The target was a DinB-like domain-containing protein from Acidobacteriota, and the sequence used may represent one domain of it.

Target sequence: MDEGALFLKLWEKEAAATRKVLSRIPEGSDYRPDPKSRTAREIAWLIVREEIALGEGLRKGVMEWTEVPAPATMKEVLDAYDRNHDQVTEQFRGLDAARWQTRVPFMYGGQQVMNETASDNGFGFLLDIIHHRGQLSTYLRPMGAKVPQIYGPSADEPM

The starting design was a 71-residue minibinder: MTLLEKLRAYTDDPKEQLRLAAEELAEVRRNMGGSAEDEAKLQDVIEAIRQLFKEHPELDDAPVFNAIFWN

Computed backbone of the complex, before any changes:
């Protein structure tokens, strides 16, 4: 299985779990476990922004990260996730196998700060999204929300 | 004095220079208030990182990725 096919398999497999966690974040909460931490809403927005940046970056052959403030509400964040996720998935499907091996410069503040392959960018971002989803899962109970099933039952959702 | 000039004065190890630049990037990003001064600090750090990779393309970029995407 080429790297692009493996990436897409994992990307599609993980999407439902990511969406479930995002959907559990209570509206109006500005919870963070520490002043140095992002809020739940900010982490959720990071995931949305990472998906968009990755899809466009791999399509264009250049990654670009721009600081965009989170929308005021989780409804807006979740709507943005839903509006963009399928398009991002189609952007990956549009890449042939050779494209996954090309280097894709990563631009931040108008400068190239990284230069990994498309496949390294893809797996790096996918792993980072899963990591932040894990952070969010630990935020849920302190916010009064329930942890969903992800790879299997949770104490809040035994079935 | 630019961040890169300060880093070069501190150590001649480019891996350590990159690690410290990435730490500064994370701090600047956490403290961004939108001012011209904040933007200038950000650009100084970004330029240091760009120059370090130009001079040492073999360096691992994980510290920079973490500075942008982790707290």
């Amino acid at each position: 299985m080429d790297e692009g096919a493996l990436f897409l398999k994992l990307w599609e497999k993980e999407a439902a779990a990511t969406r479930k966690v995002l959907s559990r974040i209570p509206e109006g909460s500005d919870y963070r476990p520490d002043p140095k931490s992002r809020t739940a809403r900010e982490i959720a927005w990071l995931i949305v922004r990472e998906e968009i940046a990755l899809g466009e970056g791999l399509r264009k052959g250049v990654m670009e990260w721009t600081e965009v403030p989170a929308p005021a509400t989780m409804k807006e964040v979740l709507d943005a996730y839903d509006r963009n996720h399928d398009q991002v998935t189609e952007q990956f499907r549009g890449l042939d196998a050779a494209r996954w091996q090309t280097r894709v410069p990563f631009m931040y503040g108008g400068q190239q700060v990284m230069n990994e392959t498309a496949s390294d960018n893809g797996f790096g971002f996918l792993l980072d999204i899963i990591h932040h989803r894990g952070q969010l899962s630990t935020y849920l109970r302190p916010m009064g929300a329930k942890v969903p099933q992800i790879y299997g039952p949770s104490a809040d959702e035994p079935m | 004095m630019t961040l890169l000039e300060k880093l070069r004065a501190y150590t001649d190890d480019p891996k350590e220079q990159l690690r410290l630049a990435a730490e500064e990037l994370a701090e600047v990003r956490r403290n961004m208030g939108g001012s011209a001064e904040d933007e200038a600090k950000l650009q100084d750090v970004i330029e240091a990182i760009r120059q370090l990779f130009k001079e040492h393309p073999e360096l691992d970029d994980a510290p920079v990725f973490n500075a942008i995407f982790w707290n």

The site on the target combined strand residues (W65, F106, Y108 and Q111 to M114), helical residues (including E50, F125, D128, H131 and H132) and loop residues (R38, E67, G109 and E116). The binder met it through helices 2, 3 and 4 and its C-terminal loop. All structures and binding effects described here were predicted, and none was measured experimentally. Each mutant was made from, and compared with, the best design at that point, termed the parent.

## Mutant 1: D61N+W70Y

Under D61N+W70Y, predicted affinity moved sharply downward. In the parent, binder D61 in helix 4 lay against target M114 and the like-charged E116, while binder W70 in the terminal loop hydrogen-bonded to target D128 and rested on H131. The mutant could not be placed reliably on the target, and the loss could not be assigned to either substitution.

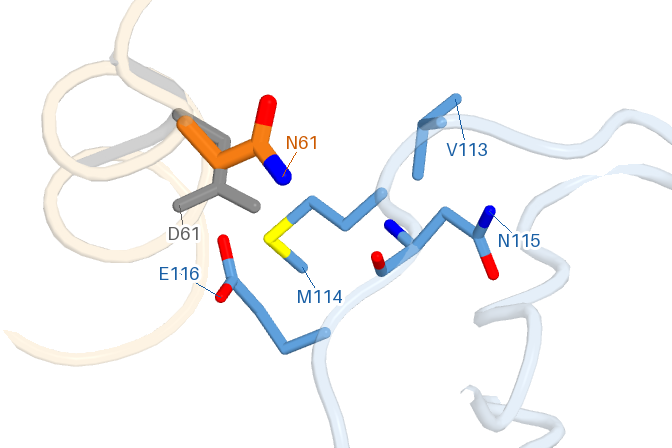
D61N overlaid on the parent's pose, with the old side chain in gray, the new one in orange and target V113, M114, N115 and E116 in blue. Each close-up shows one of several predicted models, with close polar atoms joined by dashes; the text follows the consensus of the predictions, so the two can differ.

## Mutant 2: V64I

V64I appeared detrimental to predicted binding. Binder V64, in helix 4, sat against target V113 and M114. Isoleucine adds only one carbon, so the result may reflect limited room against this strand, although the mutant's binding mode was too uncertain to confirm this.

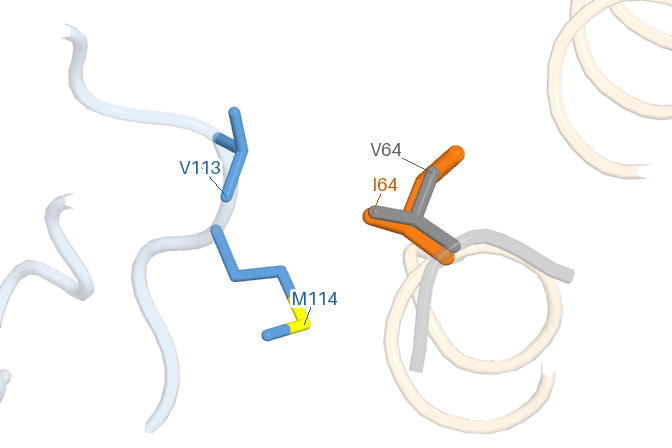
V64I beside target V113 and M114.

## Mutant 3: F65N

The F65N variant showed much poorer modelled binding. In helix 4 of the parent, the F65 ring contacted target M114, F125 and D128. No dependable complex emerged for the mutant, but a small polar amide would probably cover the methionine and phenylalanine surfaces poorly.

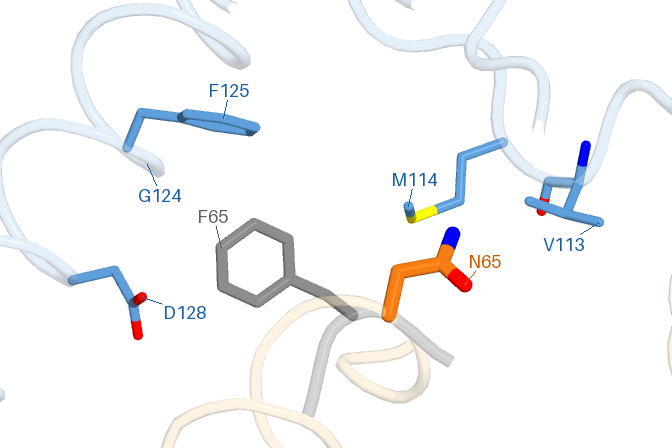
F65N overlaid on the parent's pose, near target M114, G124, F125 and D128.

## Mutant 4: E47N

When E47N was put into the binder, predicted affinity for the target fell. Binder E47, in helix 3, only grazed target Q111, and the mutant's position on the target was unresolved. The contacts did not explain the decline.

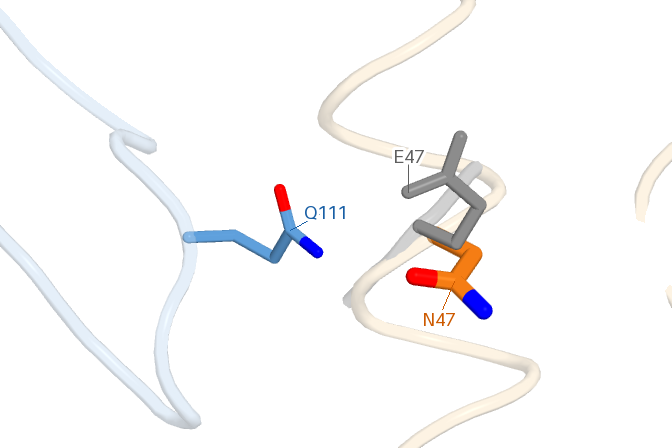
E47N beside target Q111.

## Mutant 5: F69L

Our calculations indicated that F69L strongly disfavored complex formation with the target. Binder F69, at the end of helix 4, nestled among target E50, W65, F106 and F125, and its backbone hydrogen-bonded to target R38 and H132. The mutant gave no trustworthy arrangement. Leucine is also hydrophobic, so this largely aromatic pocket presumably required the size or flat face of a ring.

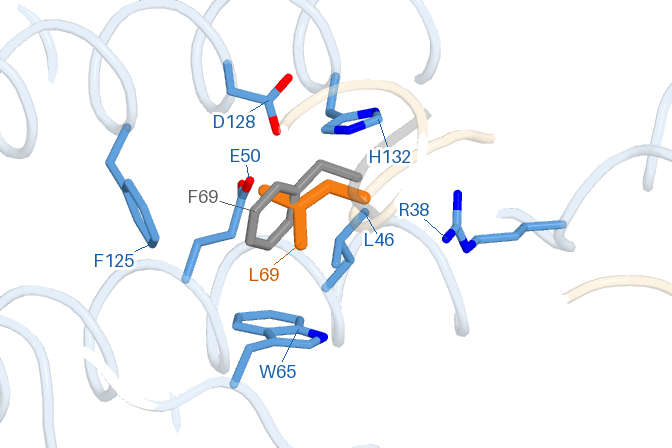
F69L among target R38, E50, W65, F125 and H132.

## Mutant 6: R50A

Under R50A, computed affinity moved sharply upward. Binder R50, in helix 3, had made only glancing contact with target Q111 and Q112, whereas alanine settled against Q111. Binder E47 also gained contact with target Q111, and binder L25 replaced R29 in packing against target Y108. Removing a long, flexible, charged side chain may have let helix 3 seat better on the strand. R50A was carried forward into the new parent.

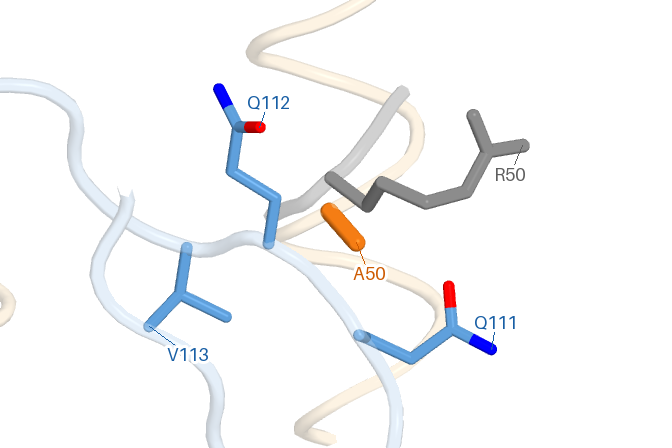
R50A facing target Q111, Q112 and V113.

## Mutant 7: I46V

I46V appeared largely inconsequential for predicted binding. Binder I46, in helix 3, contacted target Y108 and Q111. Valine kept both and added target G109 and V113, while binder R29 again leaned on target Y108. The smaller aliphatic side chain thus seemed tolerated, but its extra contacts brought no clear advantage, and the parent was retained.

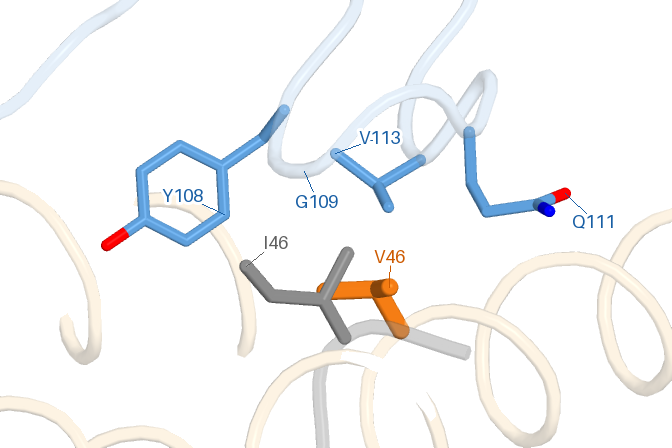
I46V with target Y108, G109, Q111 and V113.

## Mutant 8: R29F+I46F

The R29F+I46F variant showed far poorer predicted binding. Binder R29, in helix 2, had formed a salt bridge with target E67 and a hydrogen bond with Y108, neither of which phenylalanine can reproduce. At binder position 46, a ring may have crowded target Y108 and Q111, where isoleucine had fitted. The modelled complex was unreliable, and the two effects could not be separated.

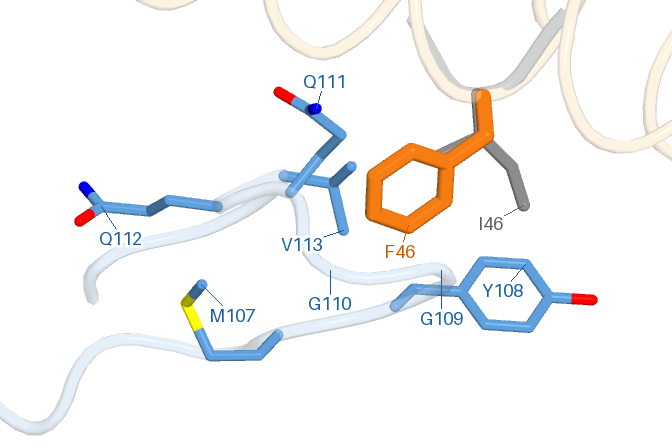
I46F overlaid on the parent's pose, along target M107 to V113.

## Mutant 9: V64L+F65R

When V64L+F65R was introduced, expected affinity fell steeply. These neighbors in binder helix 4 had together covered target V113, M114, F125 and D128, and no convincing placement was found after the change. Although arginine could in principle pair with target D128, it would also bring charge to a mostly nonpolar patch, while leucine would alter the fit against the strand. Either could have contributed.

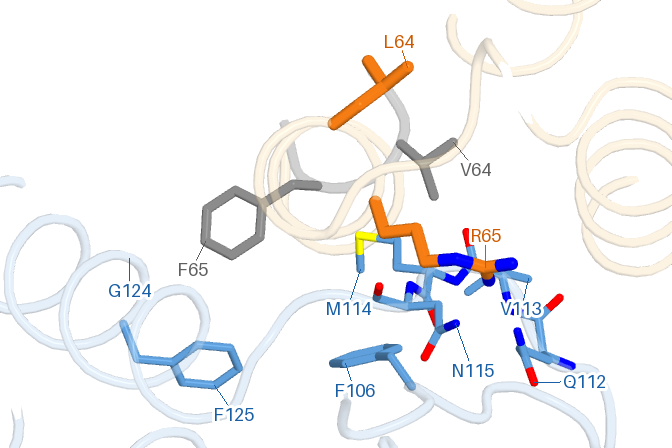
V64L+F65R overlaid on the parent's pose, near target F106, V113, M114 and F125.

## Mutant 10: D61R+V64F

Our calculations indicated that D61R+V64F strongly disfavored complex formation. Binder R61 kept contact with target M114 and removed the like-charge pairing with E116, but formed no salt bridge. Binder F64 touched target Y108 and V113, where valine had touched V113 and M114. Binder R29 gained packing against target E67 but lost its hydrogen bond to Y108, and binder I49 and F65 parted from target V113 and F125, respectively. These scattered losses suggested that the added bulk disturbed the wider interface.

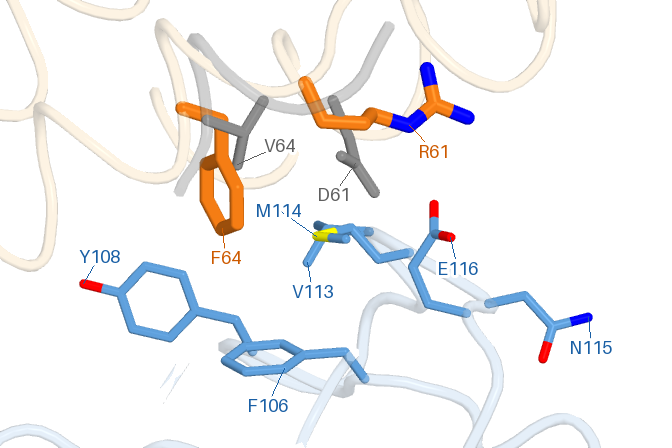
D61R+V64F with target Y108, V113, M114 and E116.

## Mutant 11: R29L

Under R29L, predicted affinity dropped substantially. Leucine could supply neither the salt bridge to target E67 nor the hydrogen bond to target Y108, and the mutant lacked a well-defined binding mode. Those polar interactions apparently outweighed any repulsion between binder R29 and nearby target R38.

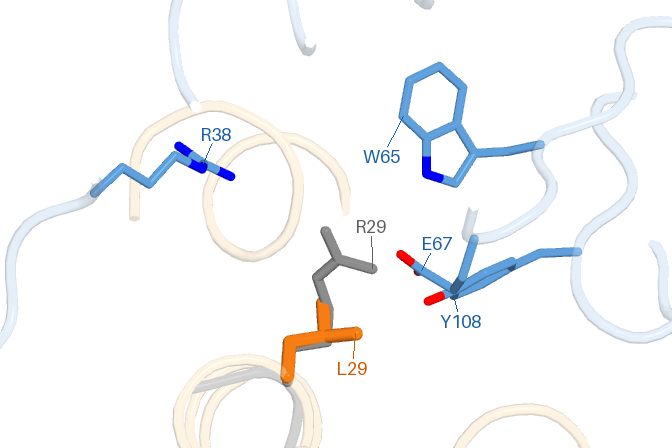
R29L overlaid on the parent's pose, near target R38, W65, E67 and Y108.

## Mutant 12: I46L

I46L appeared beneficial to modelled binding. Leucine contacted target Y108 and Q111, as isoleucine had. Elsewhere, binder I68 gained contact with target F106, and binder L25 left target Y108. Because the two side chains are equal in size, and valine had been neutral, moving the branch point away from the backbone may have improved the fit. I46L joined R50A in the parent.

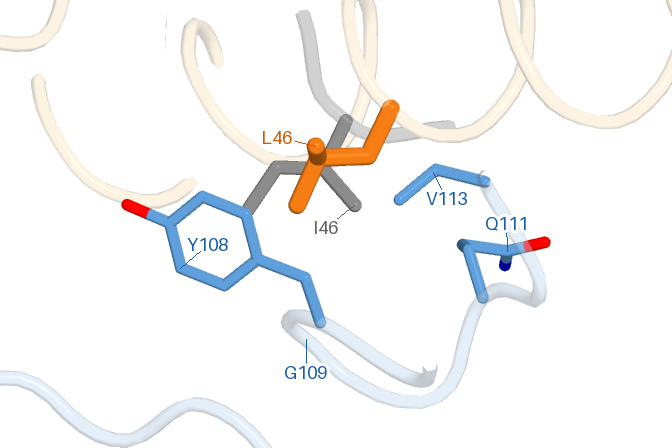
I46L with target Y108, G109, Q111 and V113.

## Mutant 13: L42R+E47R

The L42R+E47R variant showed poorer computed binding. In binder helix 3, L42 had brushed target Y108, and R42 merely skimmed target E67, Y108 and G109. Binder R47 contacted target Q111 as glutamate had. Binder L25 regained target Y108, but binder A50 and I68 lost target Q111 and F106, respectively, and binder N71 lost its hydrogen bond to target R38. Neither arginine formed a salt bridge that might have offset these losses.

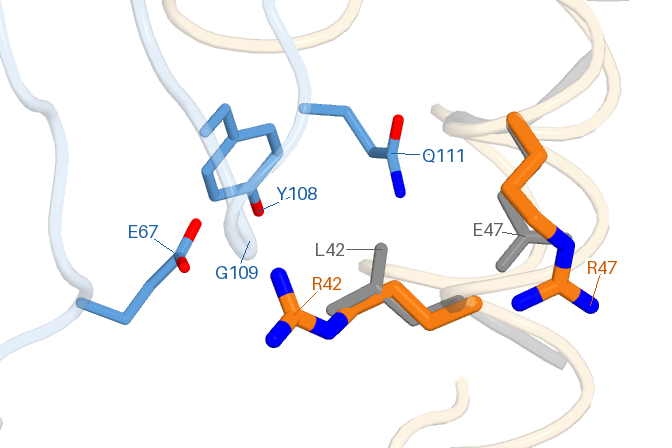
L42R+E47R near target E67, Y108, G109 and Q111.

## Mutant 14: D61S+W70G

When D61S+W70G was put into the binder, predicted affinity rose. Binder S61 stayed against target M114 and replaced the like-charge pairing with target E116 by a hydrogen bond. Binder G70 gave up the tryptophan's contacts with target D128 and H131, and took over from binder F69 a backbone hydrogen bond to target R38. Binder N71 switched its hydrogen bonds from target K36 and R38 to H131 and Q135. Relief of repulsion, a more flexible tail or both could account for the gain. Both substitutions were carried forward.

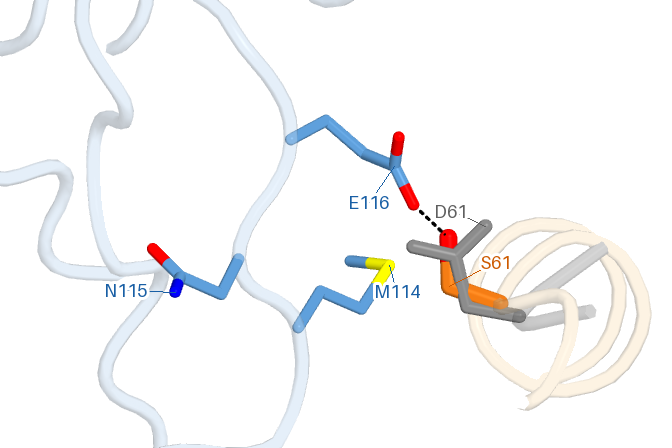
D61S beside target M114, N115 and E116.

## Mutant 15: N71W

Our calculations indicated that N71W was roughly neutral toward complex formation. The binder's last residue traded hydrogen bonds with target H131 and Q135 for packing against S37 and R38 and a backbone hydrogen bond to R38. The binder G70 backbone switched from target R38 to H131, the binder F69 backbone regained R38, and binder I68 lost target F106. The tail seemed to have alternative arrangements of similar value, and the parent kept N71.

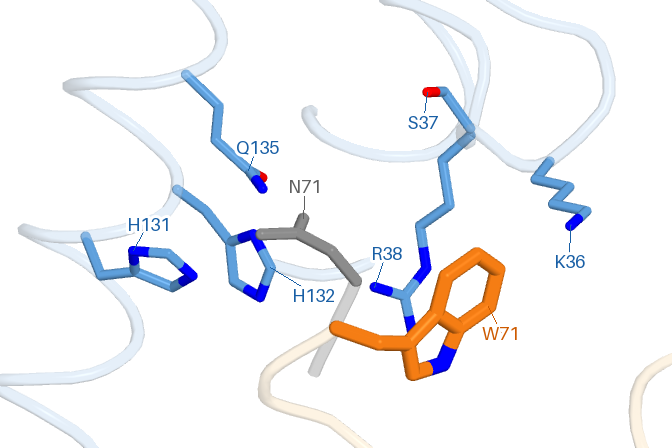
N71W among target S37, R38, H131 and Q135.

## Mutant 16: S61A

Under S61A, expected affinity hardly moved. Alanine lay against target M114 and E116 without the serine's hydrogen bond, which suggested that this bond contributed little. Any benefit from binder position 61 in mutant 14 more likely came from replacing aspartate with a small, uncharged residue. The parent kept S61.

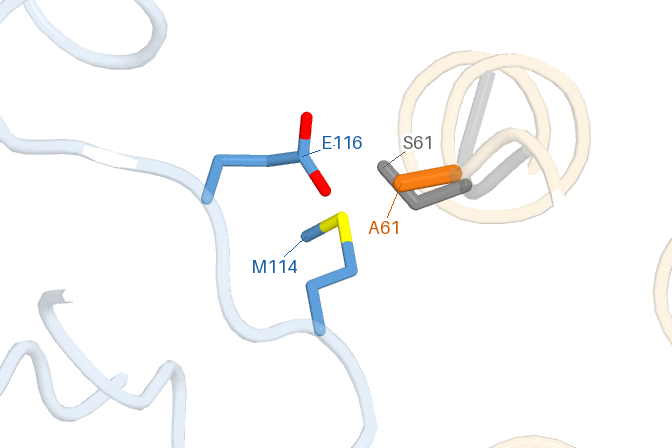
S61A beside target M114 and E116.

## Mutant 17: R29K+F65M

R29K+F65M appeared detrimental to predicted binding. Binder K29 preserved the salt bridge to target E67 and avoided R38, but lost the hydrogen bond to target Y108. Binder M65 reached target F125 and D128 but no longer M114. Binder R30 and the F69 backbone gained contacts with target K36 and R38, respectively, while binder N71 lost its bond to target H131. Each substitution reproduced only part of the original residue's role, so either may have been responsible.

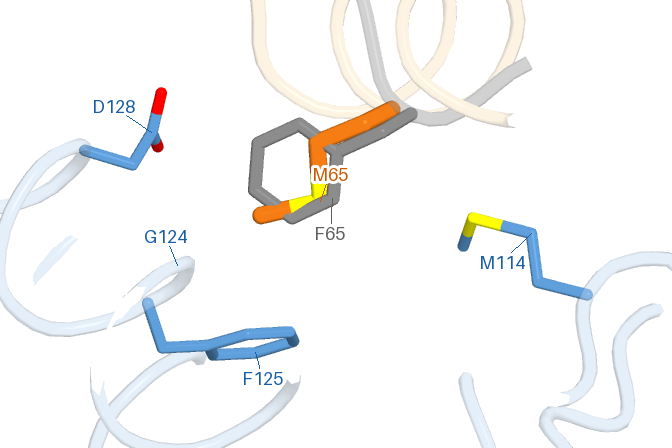
F65M with target M114, G124, F125 and D128.

## Mutant 18: L42I+F65W

The L42I+F65W variant showed poorer modelled binding. In this parent, binder L42 rested on target Y108, which isoleucine scarcely reached. Tryptophan at binder position 65 kept target M114, F125 and D128 and added G124, and binder R29 gained packing against target Y108. Looser contact at position 42 or an oversized ring at position 65 could explain the decline, but neither was tested alone.

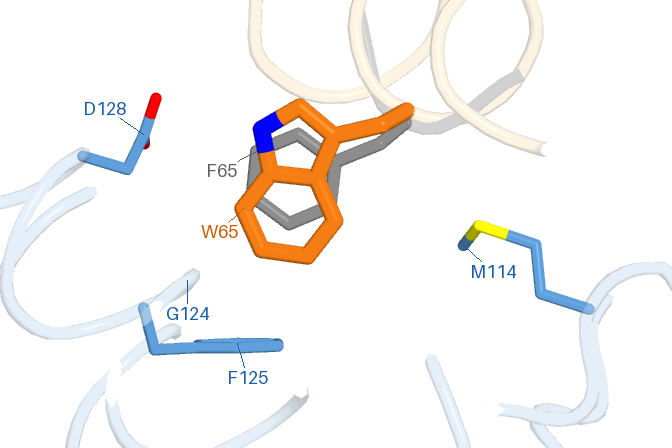
F65W with target M114, G124, F125 and D128.

## Final design and interface preferences

The best design was mutant 14, which carried I46L+R50A+D61S+W70G relative to the start. It was predicted to bind far better than the starting design, and its interface was modelled with confidence.

Final sequence: MTLLEKLRAYTDDPKEQLRLAAEELAEVRRNMGGSAEDEAKLQDVLEAIAQLFKEHPELDSAPVFNAIFGN

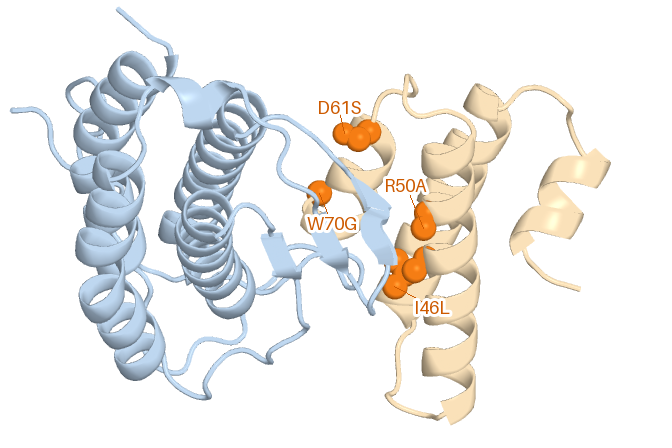
The final complex, with the target in pale blue, the binder in pale orange and the side chains that differ from the start as orange spheres.

The predictions favored an interface built on binder F69 in the pocket formed by target W65, F106 and F125, binder F65 against target M114 and F125, and binder R29 linking target E67 and Y108. Along target Y108 to M114, they favored modestly sized aliphatic residues on the binder: leucine at 46, alanine at 50 and valine at 64. A small, uncharged residue at binder position 61 was favored in combination with glycine at 70, while position 71 accepted either asparagine or tryptophan.

The predictions argued against replacing either binder phenylalanine, placing a nonpolar residue at 29, keeping arginine at 50 or enlarging V64. Asparagine at 47 was also unfavorable, for reasons that remained unclear. Phenylalanine at 46 and arginine at 42, 47 or 61 occurred only in unfavorable double mutants, so the case for avoiding them was less certain.